Student: What surface does this minibinder cover on its target, a terpene cyclase/mutase family protein from a Euryarchaeota archaeon?

Target: MLEDDQPAVQYLTLKELVGKAEDDPEVQAAKELIPKKGWAADVLVRQNSKGWWVGAESLYQPKYLSTNWMLLVLSDLALTKEDPRIERACDLWIRRYSRAEGGFAIERDKKAHLCTTGNMARALVRFGYADHPDVARAFEWFVEHRDKNGGWSCFGSGRNLDSWEPMSAFAVYPKKKWTEGMKRAVEAAAEFYLQRELHRQGDHYEPWYRFHYPTHYYYDLLVGLDFMTALGYGDDPRLKHAFTHLKEKRRSDGRWNLDAIHPDVEGSIAEWYAKHPKHAPVPFGIEAAGKPSKMITLRAMIVLERLERAK

Starting binder: MEEKKRRAEKLEKEGGSKEALNDFLDEFYDYVPHEVNNGELTDDEVREASDIYDRIEALAEKA

Structure prediction before any mutation:
């Protein structure tokens, strides 16, 4: 985790696991390298001078190489709008995706979309936009668009564990900005996830038991553990199944593998993309599936640290 | 899935503008994989969805 080939992982390890202050010389040295070396630098070098990736016509297509997806990855790598390249991309992203009623939507959609709004709100808060009025409106929009079962739904279906992005956004939103409505929404959604033990939604769904990065808009049990522990629910006994799974996946060397890269389904969905190739996704990964992963290991260790602190 | 099927049937029966047909296709294209990834659609339902997509796409080409 403290190896110098991925400065973002080094920075986050020093801050989140070792507990060093922002002004610590080691923290500052790692921070300076993030845009210059490793995964973040590799993503940034492909950015157009006007702020987008791949093409300007769609920030969403092609998945998972275009602006929307590159910004989600960069938001995991401790970059902020202090870097002008991040600021330029975020300003474009907000202009294109912001909707007058609140929330965000991709170019083809006139109304805000839940999963896009959740991912974008989370990323923008991490980039340093927590005070932006469109970000504040997105969090109000989540409160207004809760499902009657306490969770959220991207497409109106009754099974909503995989509409996780609003909870992940609240997990990074400064608590001092929370309204009473937001507190109640998070409490209701937490109960929704806890009643289902992060996994009980119809039949067993095997891809949720494989850990993925980049996450994009997909759910797995580590995603669920991440936002639930960040929101303070780590000691709830209804998380036991998910924690047991997390601990069982730990290698003898103390690391976790990257299990798969999305899209991580076979059979009928592979047939779907083969038959309808026009908008078929292009997989994007920064680590090899089946190998030890710095990103999965970092997230797993942060989740376990939160559990230890909650005891 | 039943709501999506009703929307598709309405477009087929009553017709739609090229824009309305393409709006459905774009939304439906992302809907199907999303619901598979959530365990909400079976393999048979995905194949049914593929047939629906093809029919609406053919209408959109003609519109």
């Amino acid at each position: 985790m403290l190896e110098d080939d991925q400065p973002a992982v080094q920075y986050l390890t020093l801050k989140e696991l070792v507990g060093k202050a922002e002004d610590d010389p080691e923290v500052q040295a790692a921070k300076e390298l993030i845009p210059k070396k490793g995964w973040a630098a590799d993503v940034l070098v492909r950015q157009n001078s006007k702020g987008w990736w791949v093409g300007a016509e769609s920030l969403y297509q092609p998945k998972y190489l275009s602006t929307n997806w590159m910004l989600l990855v960069l938001s995991d790598l401790a970059l902020t709008k202090e870097d002008p390249r991040i600021e330029r991309a975020c300003d474009l992203w907000i202009r294109r995706y912001s909707r007058a009623e609140g929330g965000f939507a991709i170019e083809r959609d006139k109304k805000a979309h839940l999963c896009t709004t959740g991912n974008m709100a989370r990323a923008l808060v991490r980039f340093g936009y927590a005070d932006h009025p469109d970000v504040a409106r997105a969090f109000e929009w989540f409160v207004e668009h809760r499902d009657k079962n306490g969770g959220w739904s991207c497409f109106g279906s009754g099974r909503n564990l995989d509409s996780w992005e609003p909870m992940s956004a609240f997990a990074v939103y400064p608590k001092k900005k929370w309204t009473e409505g937001m507190k109640r929404a998070v409490e209701a959604a937490a109960e929704f996830y806890l009643q289902r033990e992060l996994h009980r939604q119809g039949d067993h769904y095997e891809p949720w038991y494989r850990f993925h990065y980049p996450t994009h808009y997909y759910y797995d049990l580590l995603v669920g553990l991440d936002f639930m522990t960040a929101l303070g629910y780590g000691d709830d006994p209804r998380l036991k199944h998910a924690f047991t799974h997390l601990k069982e996946k730990r290698r003898s060397d103390g690391r976790w593998n990257l299990d798969a890269i999305h899209p991580d389904v076979e059979g009928s969905i592979a047939e779907w993309y083969a038959k309808h190739p026009k908008h078929a996704p292009v997989p994007f990964g920064i680590e090899a599936a089946g190998k030890p992963s710095k990103m999965i290991t970092l997230r797993a260790m942060i989740v376990l640290e939160r559990l230890e602190r909650a005891k | 899935m039943e709501e999506k099927k009703r929307r598709a049937e309405k477009l087929e029966k009553e017709g739609g503008s090229k824009e309305a047909l393409n709006d459905f296709l774009d939304e439906f294209y992302d809907y199907v994989p999303h619901e598979v990834n959530n365990g909400e659609l079976t393999d048979d339902e995905v194949r049914e969805a593929s047939d629906i997509y093809d029919r609406i796409e053919a209408l959109a080409e003609k519109a």

Tutor: A helix and neighbouring loops, rich in aromatic and charged residues. Every structure and outcome here is computed, and none is confirmed by experiment.

Student: How do the binder swaps Asn38 to Leu and Gly39 to Ala affect the bound state?

Tutor: It is predicted to be greatly destabilised. Leu38 rests against target Asp162 but cannot hydrogen-bond to it as Asn38 does. Ala39 only grazes target Tyr205 and may restrict the binder's loop. Either could be responsible.

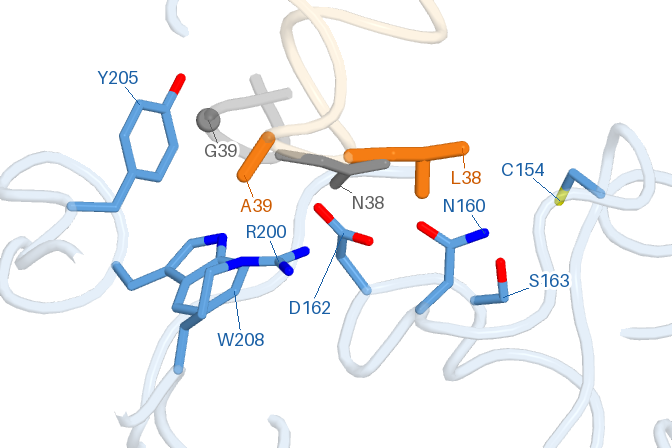
Asn38 to Leu and Gly39 to Ala near target Asp162 and Tyr205, with old side chains gray, new ones orange and target residues blue. In every panel, a dashed line is a polar contact in that particular model; the text follows the consensus of the predictions, so the two can differ.

Student: Are Asn38 to Asp and Tyr53 to Glu tolerated?

Tutor: No, predicted affinity falls sharply. Asp38 hydrogen-bonds to the target's backbone but brings negative charge beside its Asp162. Glu53 bonds to target His276 but gives up tyrosine's packing against target Trp272.

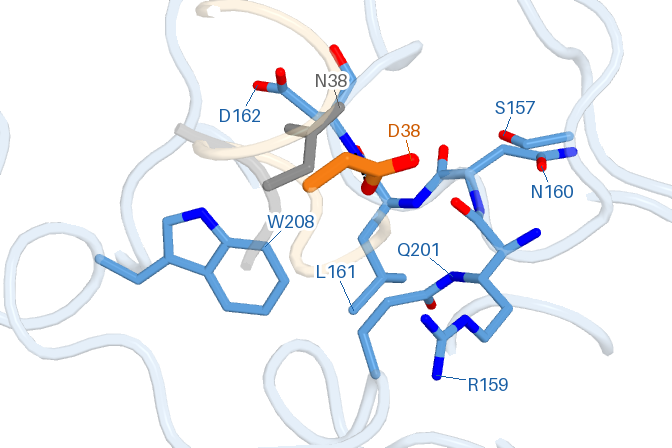
Asn38 to Asp near target Asn160, Leu161 and Asp162.

Student: Is Asn38 to Ser with Glu40 to Tyr a gain, a loss or neutral?

Tutor: Neutral, as modelled. Ser38 preserves the hydrogen bond to target Asp162, while Tyr40 trades a salt bridge with target Arg159 for a bond to its backbone. The start remains the working design.

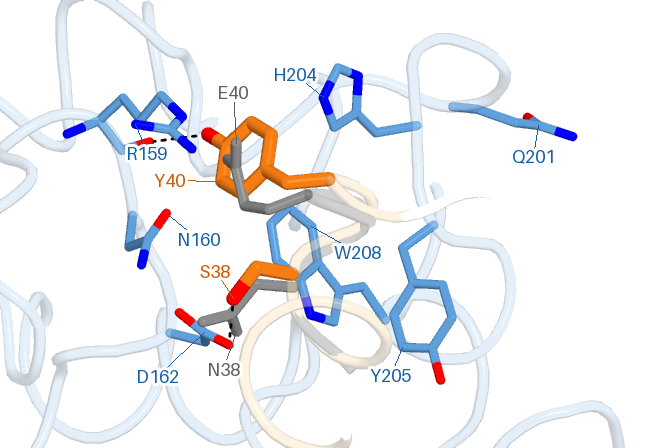
Asn38 to Ser and Glu40 to Tyr near target Arg159 and Asp162.

Student: Is Tyr31 to His with Glu40 to Ser a neutral change?

Tutor: No, it is predicted to be detrimental. The smaller His31 ring scarcely reaches target Phe155, and Ser40 loses hold of target Arg159.

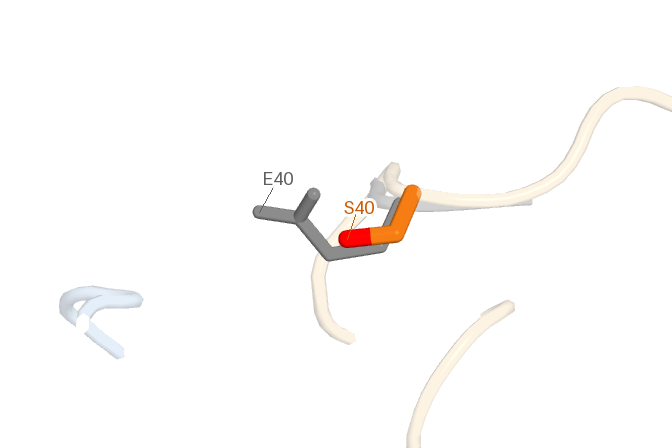
Glu40 to Ser, with the old binder laid onto the new pose and no target residue close enough to draw.

Student: Does Val36 to Tyr with Asn37 to His leave less affinity than the working design has?

Tutor: No, predicted affinity rises, and both swaps enter the working design. Tyr36 keeps valine's contact with target Ile269 and adds Tyr205. Where Asn37 hardly meets the target, His37 hydrogen-bonds to its Tyr205 and lies against its Tyr218. The rings plausibly fill unused space.

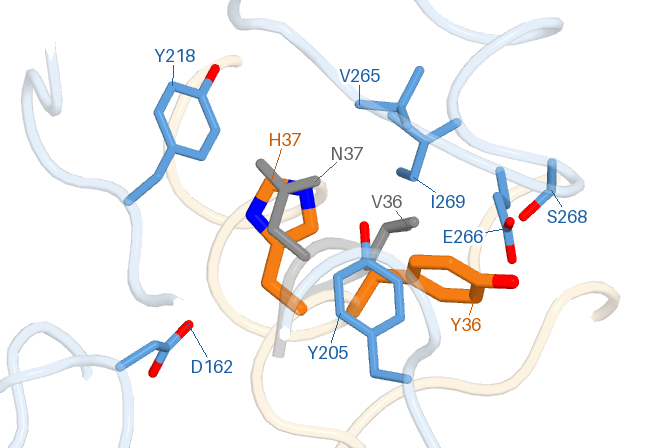
Val36 to Tyr and Asn37 to His near target Tyr205, Tyr218 and Ile269.

Student: What do Phe28 to Ile and Val46 to Lys do to the bound state?

Tutor: They strongly destabilise it in the prediction. Ile28 still meets target Trp272. Lys46 bonds to the backbone of target Ser268 but loses valine's packing there and on Ile269 and Trp272, a largely nonpolar patch that probably disfavors charge.

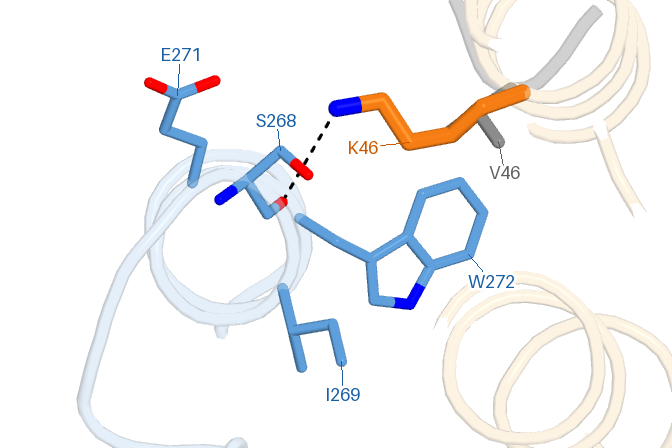
Val46 to Lys near target Ser268, Ile269 and Trp272.

Student: Can the binder take His34 to Leu and Glu35 to Arg without losing affinity?

Tutor: No, a large loss is predicted. Both positions still touch target Phe155, and Leu34 reaches target Tyr217 instead of Cys154. Arg35 reverses a charge and loses the hydrogen bond to target Ser157, which may contribute.

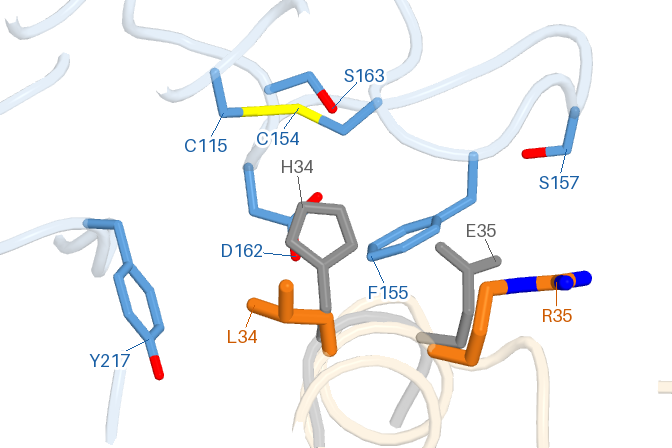
His34 to Leu and Glu35 to Arg near target Phe155, Ser157 and Tyr217.

Student: How would you label Pro33 to Phe with Arg47 to Asn?

Tutor: A large predicted loss. Phe33 leaves proline's contacts with target Ile269 and Trp272 for a site including Tyr64 and Tyr217, whose hydroxyls may prefer a polar partner. Asn47 also forfeits the salt bridge to target Glu271.

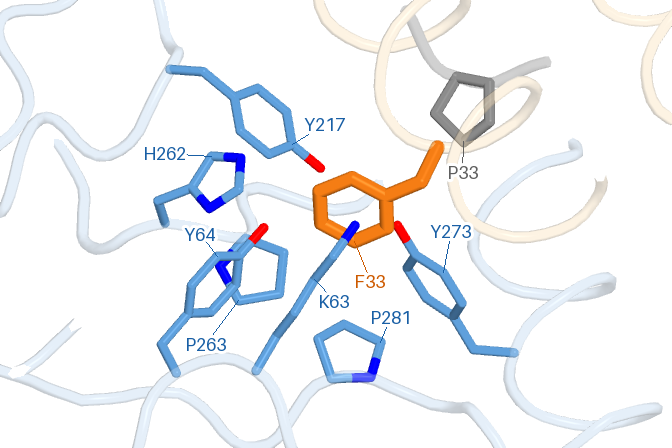
Pro33 to Phe near target Tyr64, Tyr217 and Tyr273.

Student: Is binding indifferent to Asp26 to Glu with Tyr31 to Ser?

Tutor: No, it is expected to weaken, although Glu26 adds a salt bridge to target Arg108. Ser31 still touches target Phe155, but presumably covers it less well than a ring.

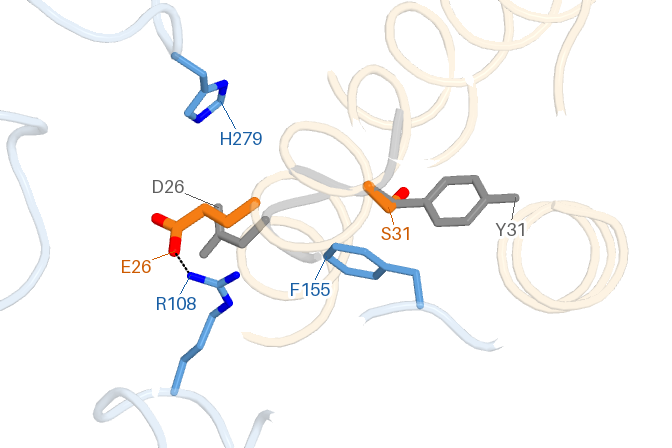
Asp26 to Glu and Tyr31 to Ser near target Arg108 and Phe155.

Student: Does the trial of Tyr31 to Gly and Val32 to Thr leave less affinity?

Tutor: Yes, far less is predicted. Gly31 nearly loses target Phe155, Thr32 stays on target Trp272, and binder Asp30 loses its salt bridge to target Lys63. Glycine may also loosen the helix.

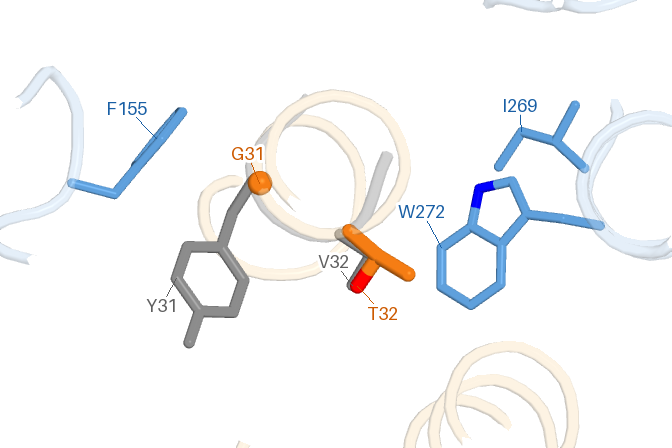
Tyr31 to Gly and Val32 to Thr near target Phe155 and Trp272.

Student: How does the bound state respond to Asp26 to Gly and Ser50 to Ala?

Tutor: Its predicted stability is about the same, so neither is kept. Gly26 mostly lets go of target Arg108. Ala50 stays against target Trp272 without serine's hydrogen bond to target His276. Both interactions seem dispensable.

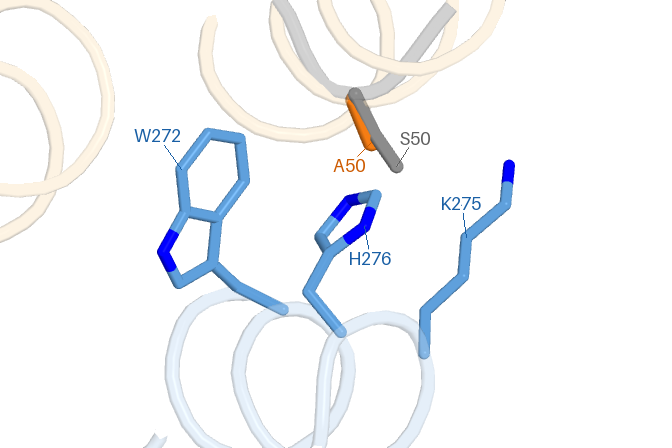
Ser50 to Ala near target Trp272 and His276.

Student: Are Glu40 to Asn and Arg47 to Leu tolerated?

Tutor: Yes, with predicted affinity roughly unchanged, though neither is adopted. Salt bridges to target Arg159 and Glu271 disappear. Asn40 perhaps compensates by hydrogen-bonding to target Ser157 and the Arg159 backbone.

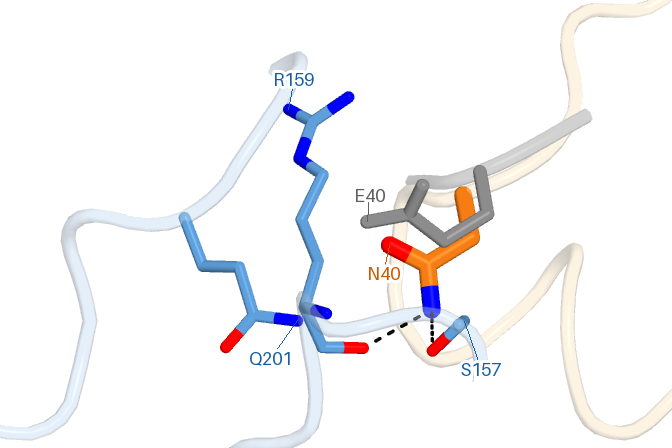
Glu40 to Asn near target Ser157 and Arg159.

Student: Gain, loss or neutral for Lys4 to Tyr with Pro33 to Glu?

Tutor: A predicted gain, and the working design takes both. Lys4 has no stable contact, whereas Tyr4 reaches target Phe155. Where proline offers only packing, Glu33 forms a salt bridge with target Lys63 and hydrogen bonds with target Tyr64, Tyr218 and Tyr273. A carboxylate appears to suit these donors, though the credit cannot be divided between the swaps.

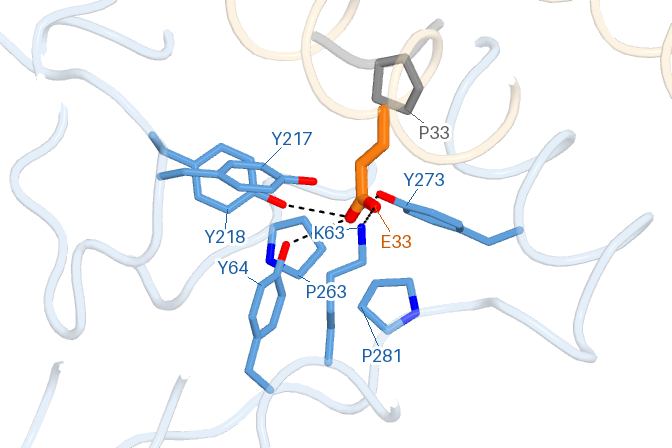
Pro33 to Glu near target Lys63, Tyr64, Tyr218 and Tyr273.

Student: Are Tyr31 to Lys and Tyr53 to Arg neutral together?

Tutor: No, they are modelled as very detrimental. Contacts with target Phe155, Trp272 and His276 persist, and Arg53 adds hydrogen bonds. However, flexible charged chains may replace rings poorly, and Arg53 sits near the likewise positive target Lys275.

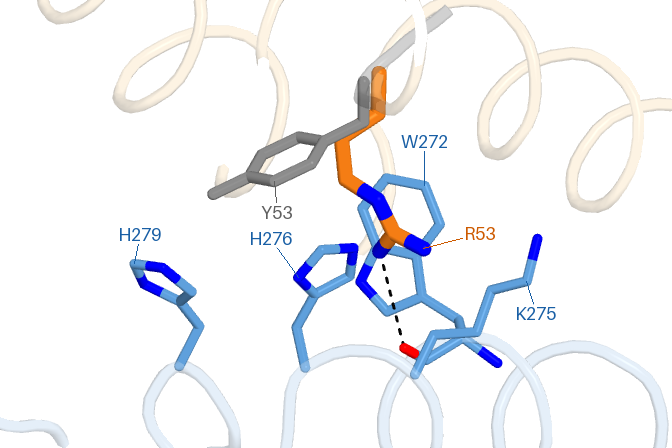
Tyr53 to Arg near target Trp272, Lys275 and His276.

Student: Is affinity lower with Tyr36 to Leu and Asn38 to Trp?

Tutor: Yes, much lower in the prediction. Leu36 settles against the target helix but lacks Tyr36's hydrogen bonds to target Tyr205 and Glu266. Trp38 bonds to target Asp162, yet its backbone no longer bonds to target Arg200. Its bulk may shift the binder, since distant Tyr4 also leaves target Phe155.

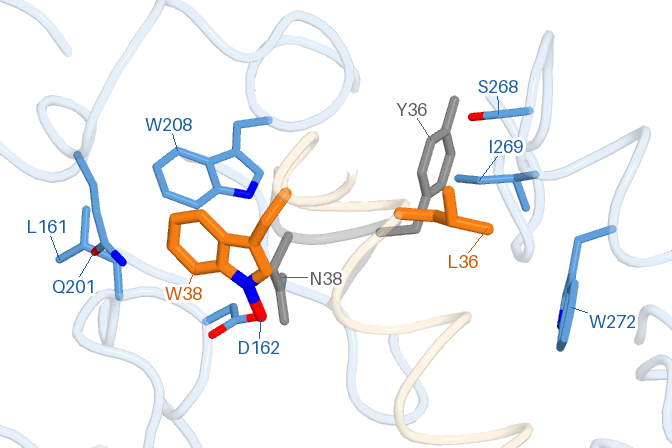
Tyr36 to Leu and Asn38 to Trp near target Asp162, Trp208 and Ile269.

Student: Which design comes out best?

Tutor: The one carrying Lys4 to Tyr, Pro33 to Glu, Val36 to Tyr and Asn37 to His, predicted to bind far better than the start, with a confidently modelled interface: MEEYKRRAEKLEKEGGSKEALNDFLDEFYDYVEHEYHNGELTDDEVREASDIYDRIEALAEKA

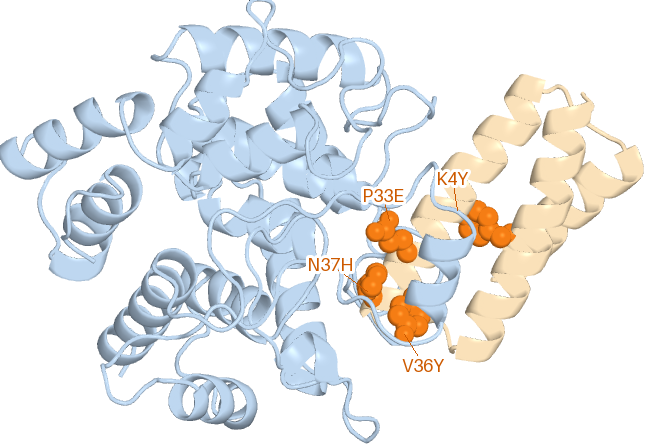
The final complex, with the target pale blue, the binder pale orange and the swapped side chains as orange spheres.

Student: What does this target want from a binder?

Tutor: The predictions favor covering its exposed rings: binder Tyr31 and Tyr4 on target Phe155, and binder Phe28, Tyr29, Val32, Val46 and Tyr53 around target Trp272. They also favor a carboxylate at binder position 33, rings that can hydrogen-bond at 36 and 37, and a small, uncharged polar residue at 38. Positions 26, 40, 47 and 50 look more forgiving.

They argue against replacing the tyrosines at 31 and 53, placing lysine at 46, putting bulk or negative charge at 38, or pairing Leu34 with Arg35. Because every trial combines two swaps, each preference at a single position remains an inference.